The site considered here, on the histidine biosynthesis bifunctional protein HisIE from Candidatus Curtissbacteria, poses a mixed chemical problem. Leucine and aromatic side chains lie among acidic and basic ones across a helix, strands and loops, so a binder must cover nonpolar surface without stranding the neighboring charges. The binder is a 125-residue nanobody. Nothing is measured in the laboratory: every structure and every effect comes from a prediction model.

Target sequence, possibly a single domain of the protein: MTERRILLSCADLNFTKFRQLSEDIIPANIFDSQTGHHLIQAFMNKDAVDLTLKTKEVYFWSRKEKSLWRKGETSGNKLIVNRIEVDCDRDSINIYVTATGPACHLGTISCFDVSSQG

Starting nanobody: QVQLQESGGGTVQPGGSLKLSCSAAPENILDYNLVGWFRQAPGQEREFVAGIIIIIDSTYYADSVKGRFTISRDNAMNAVYLQMNSVKAEDTAVYYCAAKDPPFSLRNAESYKYWGQGTQVTVSS

Computed backbone of the complex, before any changes:
């Protein structure tokens, strides 16, 4: 019998996997809670996870911009957290969300890549 | 309606220290999710100095001040501080406190909704 591990605190995660690359981050995969569709993959540092848990809105970390960011910042479409699952090594998470509207055509990270036909 | 107010500016010698304070009225500055310090020297753009994300108690710094400046909060005084140590001539500027609720784009001055009027810091021998 197997169980799903629910994330309750950012202290439950191990951010050190990429520390030799000077990165205290983990991958996060975002899924639509109702359909199960994968929506986006991005990276989170400790602050992004902590903020996501406290606000129930998904935040990511940009190494390039040295800043937190939130999907749908411009469009107003939000990713509202229903639950967060932790992998066996505690260095990766799956976030199940309710999306409040379309953003980058599900599965794209760039707003300029709005078509999956190409 | 919301007014941010900085205090603690003045003249300080190179290598010296100065502590700036920011409060809000009628609200509590600590009710915002993001509070930042920015500075502007004559003829230059307003630049990020330091920020604190209140709900997670996490701090961020511009590379130019890291290790010398510390942003902090005071729950008893309902204030946010900028402790400036080992100051240099290039730290001379008007320092502004700013606040917003969504705690993203912390280094982008244009994303902040509320601003103080500024306090002058002058580093001179």
């Amino acid at each position: 019998m197997t169980e799903r591990r629910i994330l309750l605190s950012c202290a439950d995660l191990n951010f050190t996997k990429f520390r030799q690359l000077s990165e205290d981050i983990i991958p996060a995969n975002i899924f639509d809670s109702q359909t199960g569709h994968h929506l986006i993959q991005a990276f989170m540092n400790k602050d992004a996870v902590d903020l996501t848990l406290k606000t129930k809105e998904v935040y990511f970390w940009s190494r390039k911009e040295k800043s937190l960011w939130r999907k749908g910042e411009t469009s107003g479409n939000k990713l509202i957290v229903n639950r967060i699952e932790v992998d066996c090594d505690r260095d990766s998470i799956n976030i199940y969300v309710t999306a409040t509207g379309p953003a980058c055509h599900l599965g794209t990270i760039s707003c300029f890549d709005v078509s999956s036909q190409g | 309606q919301v007014q941010l107010q900085e205090s603690g500016g003045g003249t300080v010698q190179p290598g010296g220290s100065l502590k700036l304070s920011c409060s809000a009225a009628p609200e509590n500055i600590l009710d915002y999710n993001l509070v930042g310090w920015f500075r502007q020297a004559p003829g230059q753009e307003r630049e990020f100095v330091a920020g604190i994300i209140i709900i997670i108690d996490s701090t961020y710094y511009a590379d130019s001040v890291k290790g010398r400046f510390t942003i902090s909060r005071d729950n008893a005084m309902n204030a946010v501080y900028l402790q400036m140590n080992s100051v240099k001539a290039e730290d001379t500027a008007v320092y502004y406190c700013a606040a917003k609720d969504p705690p993203f784009s912390l280094r982008n001055a244009e994303s902040y909704k509320y601003w103080g009027q500024g306090t002058q810091v002058t580093v001179s021998s």

Numbering runs sequentially along each chain and follows no antibody scheme. At the start, the nanobody's CDR2 loop meets the target helix bearing Asp47, Asp50 and Leu51, while CDR3 lies along the strand and loop from target Lys66 to Glu73. Each trial is built on, and compared with, the best design so far, called the reference. All changes are in the nanobody.

## Trial 1: Ile56Ala

Ile56Ala is predicted to destabilize the complex greatly. In the reference, this CDR2 isoleucine rests against Asp47, Asp50 and Leu51 of the target helix, whereas the variant cannot be placed on the target with confidence. A methyl group probably covers too little of the helix. The starting design remains the reference.

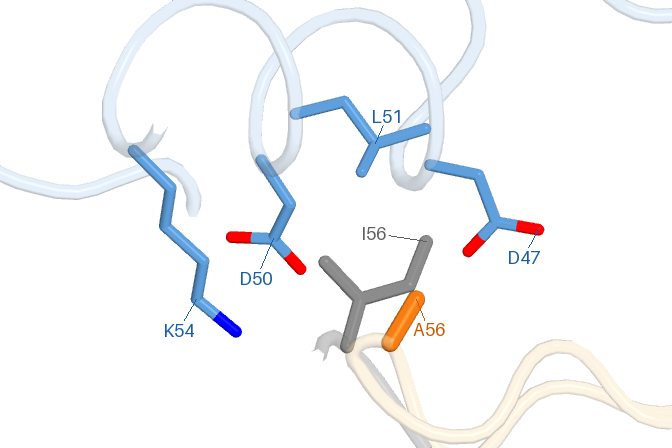
Ile56Ala beside target Asp47, Asp50, Leu51 and Lys54, with the old side chain in gray, the new one in orange and target residues in blue. These views use one predicted model apiece and draw its polar contacts as dashes; a bond that most other predictions lack is treated as absent in the text.

## Trial 2: Tyr60Leu

With Tyr60Leu, the nanobody is far less likely to bind, by the model. Tyr60 of CDR2 hydrogen-bonds to target Asp47 and leans on target Trp61. Leucine has neither a hydroxyl nor an aromatic ring, and no reliable binding arrangement emerges. Either feature could matter, since both go at once. Tyr60 stays.

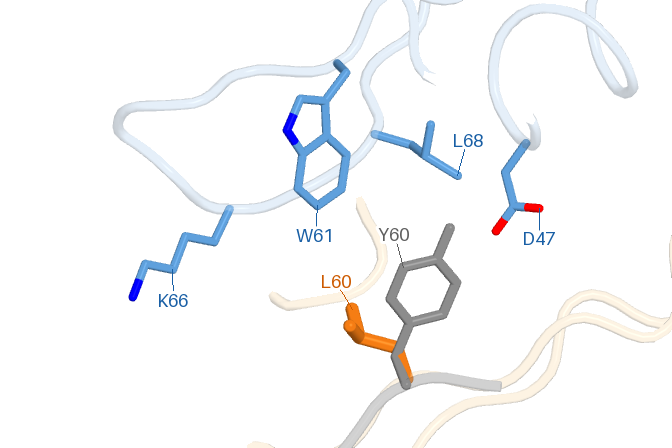
Tyr60Leu with target Asp47, Trp61, Lys66 and Leu68.

## Trial 3: Ile56Leu

Ile56Leu leaves predicted binding about the same. Leucine keeps the contacts with target Asp47, Asp50 and Leu51 and also reaches Lys54, without evident benefit. The two isomers share their size and nonpolar character, which appear to count for more than the position of the branch. The reference retains isoleucine.

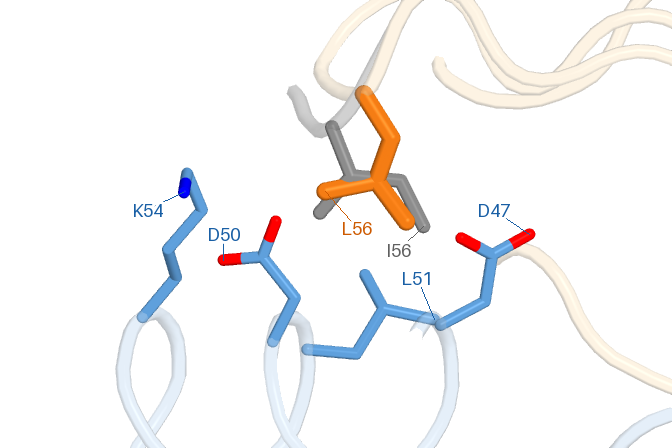
Ile56Leu with target Asp47, Asp50, Leu51 and Lys54.

## Trial 4: Ile56Phe

Ile56Phe comes out far behind in the prediction. The fit of isoleucine against target Asp47, Asp50 and Leu51 gives way to a complex with no dependable geometry. Hydrophobicity alone thus seems insufficient, and a broad, rigid ring may not fit where a branched aliphatic group does. The change is dropped.

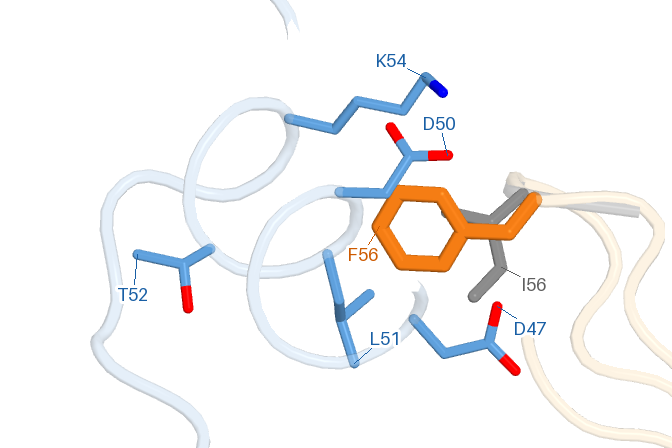
Ile56Phe, laid onto the earlier design's pose, with target Asp47, Asp50, Leu51, Thr52 and Lys54.

## Trial 5: Ile55Leu + Asn108Arg

Ile55Leu + Asn108Arg gives a predicted gain. In CDR2, residue 55 shifts its contact from target Leu51 to Lys54, whose hydrocarbon stem can accommodate a leucine. In CDR3, neither Asn108 nor Arg108 touches the target consistently, although added positive charge may suit the acidic residues of the site. The gain cannot be assigned to either change alone. Both are carried into the new reference.

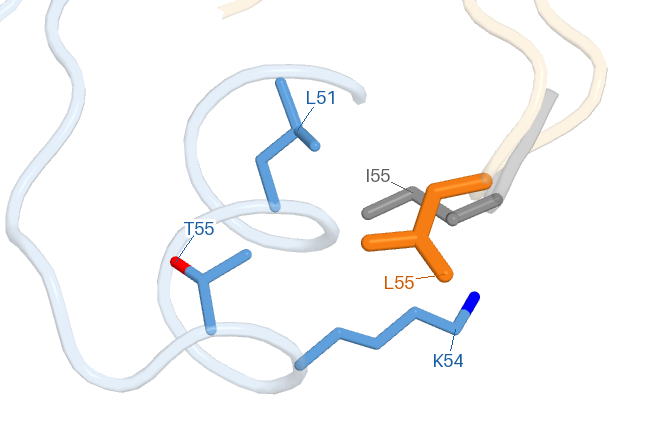
Ile55Leu with target Leu51, Lys54 and Thr55.

## Trial 6: Ile56Lys + Arg107Trp

Predicted binding is much weaker with Ile56Lys + Arg107Trp. In the current reference, Ile56 touches target Asp47, Asp50, Leu51 and Lys54, while Arg107 of CDR3 lies against target Lys66 and hydrogen-bonds to its backbone. The variant has no trustworthy placement. Lysine might pair with the aspartates, but it also brings charge next to Leu51 and Lys54, and tryptophan lacks the flexible reach of arginine. Either change could be responsible, and neither is kept.

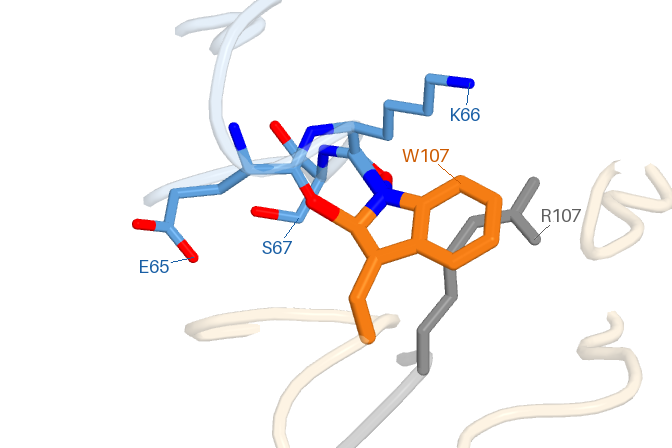
Arg107Trp with target Glu65, Lys66 and Ser67.

## Trial 7: Ile56Gln

Ile56Gln brings a large predicted loss. Where isoleucine covers the target helix from Asp47 to Lys54, glutamine leaves the model unable to settle on a complex. Its size is similar, so the likely fault is a polar amide replacing a branched hydrocarbon, despite the potential hydrogen-bond partners nearby. The reference is unchanged.

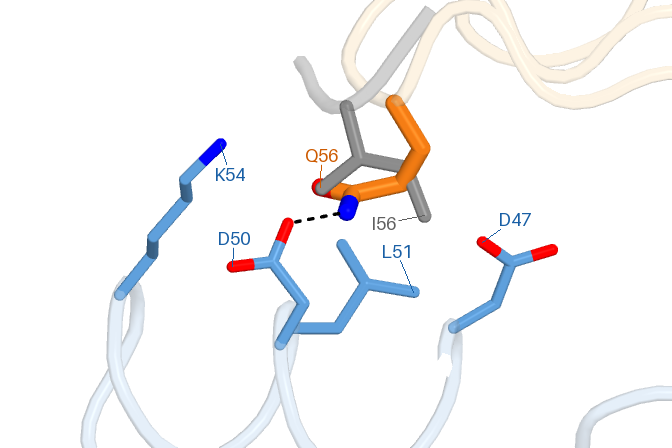
Ile56Gln with target Asp47, Asp50, Leu51 and Lys54.

## Trial 8: Ile56His

The model rates Ile56His much less likely to bind. Again, a defined contact with target Asp47, Asp50, Leu51 and Lys54 is replaced by an uncertain docking. Histidine is both flat and polar, combining the features suspected in phenylalanine and glutamine. Ile56 is retained.

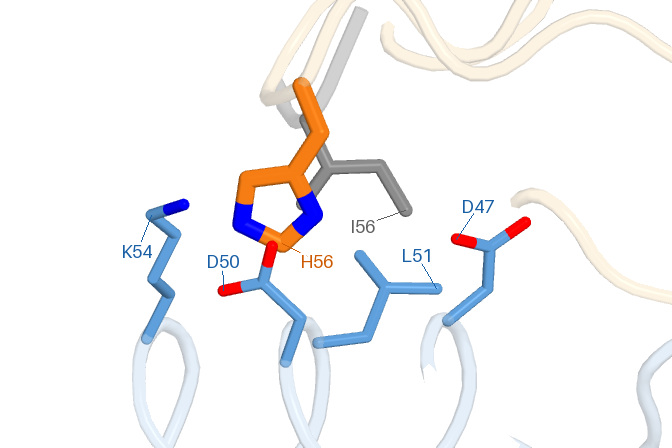
Ile56His, laid onto the earlier design's pose, with target Asp47, Asp50, Leu51 and Lys54.

## Trial 9: Ser105Arg

Ser105Arg is predicted to stabilize the complex. Ser105 of CDR3 hydrogen-bonds to target Glu73, and its backbone bonds to target Ser67 and to the backbone of Leu68. Arginine preserves the backbone bonds, forms salt bridges with Glu65 and Glu73, and lies against both glutamates and Trp69. The nanobody's Arg108 now also forms a salt bridge with Glu65. A long cationic side chain plausibly suits this patch because it can cross an aromatic surface while reaching the carboxylates. This design becomes the reference.

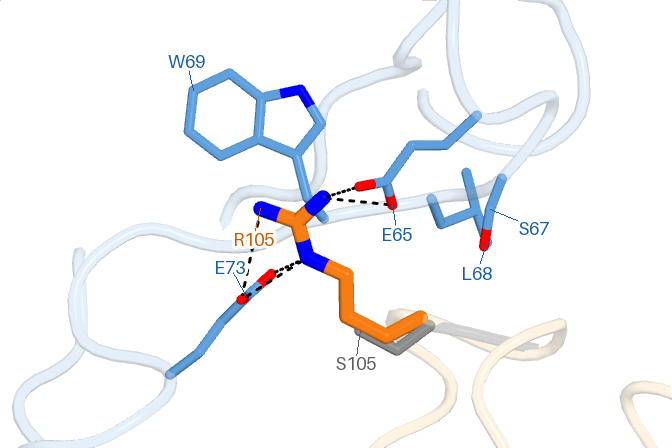
Ser105Arg with target Glu65, Ser67, Leu68, Trp69 and Glu73.

## Trial 10: Leu55Gly + Ser58Gln

Leu55Gly + Ser58Gln falls far behind in the prediction. In the reference CDR2, Leu55 meets target Lys54 and Ser58 hydrogen-bonds to target Asp47, but the variant's position on the target is unresolved. Glycine removes a side chain and may loosen the loop, while glutamine may be too long to reproduce serine's bond. Their effects cannot be separated, and both are discarded.

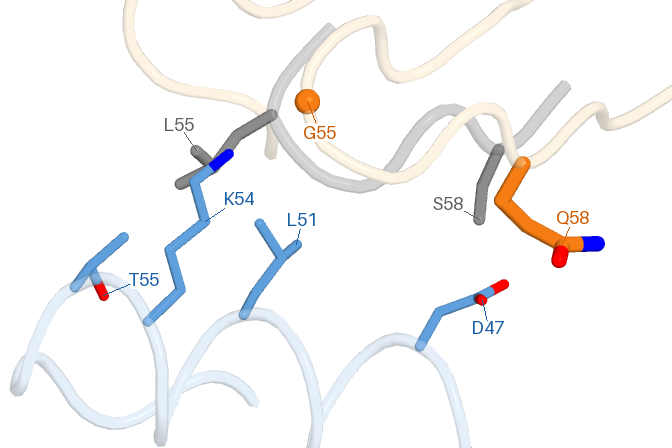
Leu55Gly + Ser58Gln with target Asp47, Leu51, Lys54 and Thr55.

## Trial 11: Leu55Phe

Leu55Phe weakens predicted binding. Leucine sits against target Lys54, which phenylalanine only grazes, and the nanobody's Ile56 picks up that contact. In CDR3, Arg105 loses its packing with target Glu65 and Trp69. The ring may fit the helix less well and shift the nanobody as a whole. Leu55 remains.

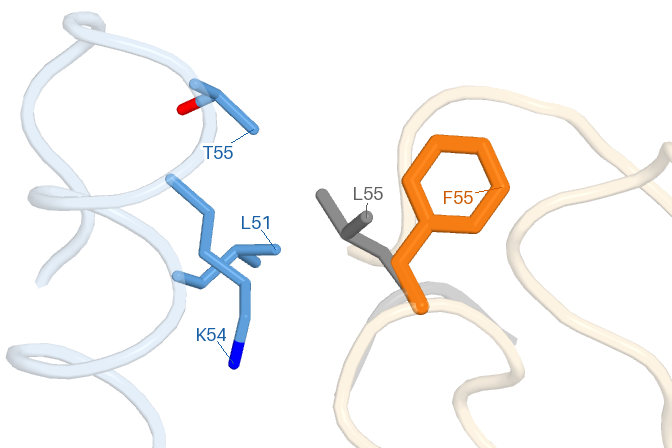
Leu55Phe with target Leu51, Lys54 and Thr55.

## Trial 12: Asn33Ser

Asn33Ser results in a predicted loss. Asn33 of CDR1 makes only marginal contact with target Leu51, and serine makes no lasting contact. The nanobody's Arg105 again loses its packing with target Glu65 and Trp69. So faint a direct contact hardly explains the result, and Asn33 may instead support the neighboring loops. The reference keeps asparagine.

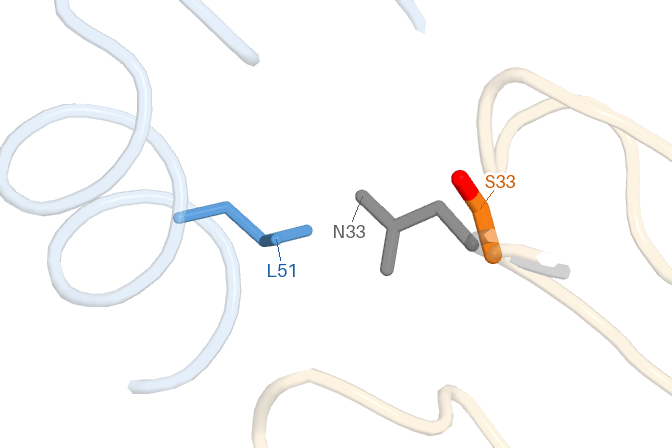
Asn33Ser with target Leu51.

## Trial 13: Leu106Phe

Leu106Phe comes out ahead in the prediction. In the reference, Leu106 of CDR3 contributes just a backbone hydrogen bond to target Ser67. Phenylalanine keeps this bond and settles against target Trp61, Ser67 and Leu68, although neighboring Arg105 loses its own backbone bond to Ser67. The larger ring probably covers nonpolar strand surface that leucine leaves unused. The change is adopted in the reference.

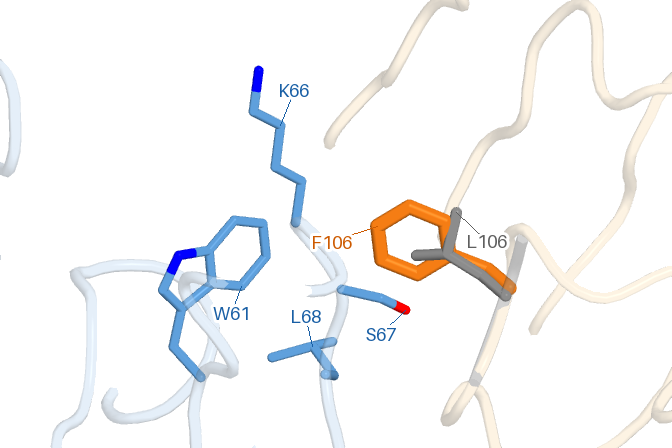
Leu106Phe with target Trp61, Lys66, Ser67 and Leu68.

## Trial 14: Ile53Arg + Arg107Met

Ile53Arg + Arg107Met is predicted to destabilize the complex severely. Ile53 of CDR2 contacts target Leu51 in the reference, and Arg107 rests on target Lys66 and bonds to its backbone. No convincing complex is found for the variant. Arginine at 53 would put charge against a leucine, and methionine at 107 cannot donate a side-chain hydrogen bond. Either or both may account for the loss, and the reference stands.

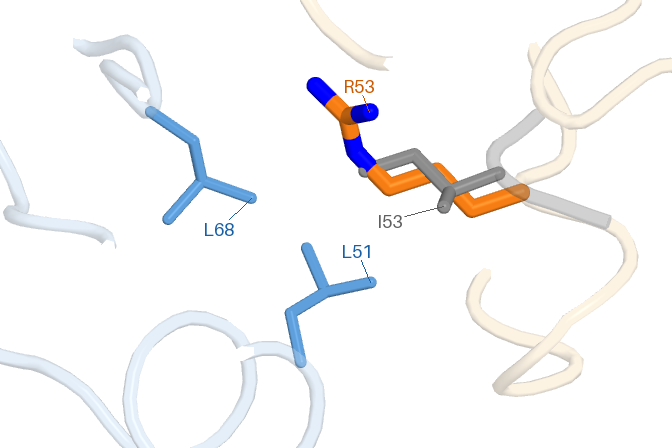
Ile53Arg with target Leu51 and Leu68.

## Trial 15: Phe106Tyr

Phe106Tyr makes predicted binding far weaker. Tyrosine retains the contacts with target Trp61, Ser67 and Leu68 and the backbone bond to Ser67, and adds a hydrogen bond to the backbone of Lys66. The nanobody's Arg105 regains its backbone bond to Ser67, while its Tyr60 trades packing with target Trp61 for packing with Asp47. These contacts do not readily explain so large a loss, though the hydroxyl may be costly to bury or may displace Tyr60. Phe106 is kept.

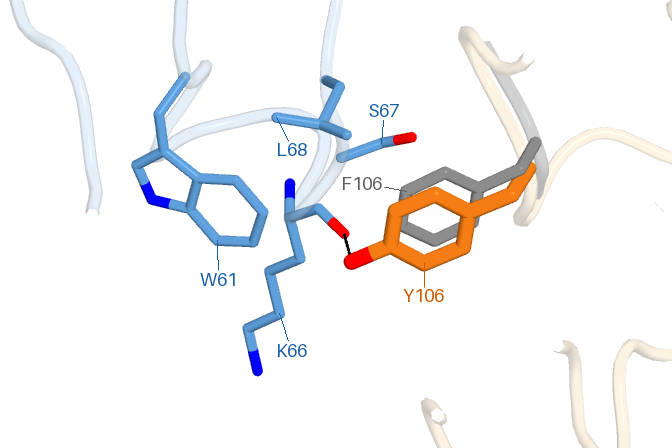
Phe106Tyr with target Trp61, Lys66, Ser67 and Leu68.

## What the predictions favor

The best design is that of trial 13, carrying Ile55Leu + Ser105Arg + Leu106Phe + Asn108Arg. It comes out far ahead of the starting nanobody in the prediction, with moderate confidence in its modelled interface.

Final nanobody: QVQLQESGGGTVQPGGSLKLSCSAAPENILDYNLVGWFRQAPGQEREFVAGIIILIDSTYYADSVKGRFTISRDNAMNAVYLQMNSVKAEDTAVYYCAAKDPPFRFRRAESYKYWGQGTQVTVSS

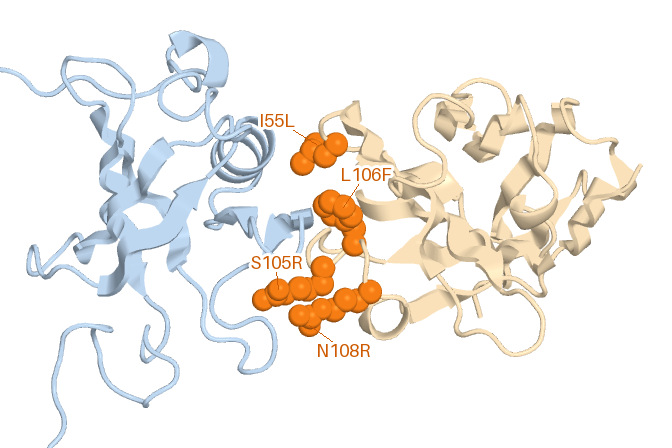
The whole final complex, with the target in pale blue, the nanobody in pale orange and side chains that differ from the start as orange spheres.

Against the target helix, the predictions favor branched aliphatic side chains in CDR2. Position 56 accepts isoleucine or leucine, position 55 prefers leucine to phenylalanine, and Ile53 covers target Leu51. Target Asp47 takes hydrogen bonds from the nanobody's Ser58 and Tyr60, the latter also touching target Trp61.

In CDR3, they favor arginine at 105, pairing with target Glu65 and Glu73 beside Trp69, and phenylalanine at 106, over target Trp61 and Leu68. The nanobody's Arg108 also pairs with Glu65, and its Arg107 bonds to the Lys66 backbone, though neither is tested alone. Its Pro102, Pro103 and Phe104, never varied, together cover target Leu51, Tyr59, Trp69, Arg70 and Glu73.

The predictions disfavor a small, polar or aromatic residue at nanobody position 56, leucine at 60, serine at 33 and tyrosine at 106. That last case shows that an added hydrogen bond need not strengthen predicted binding.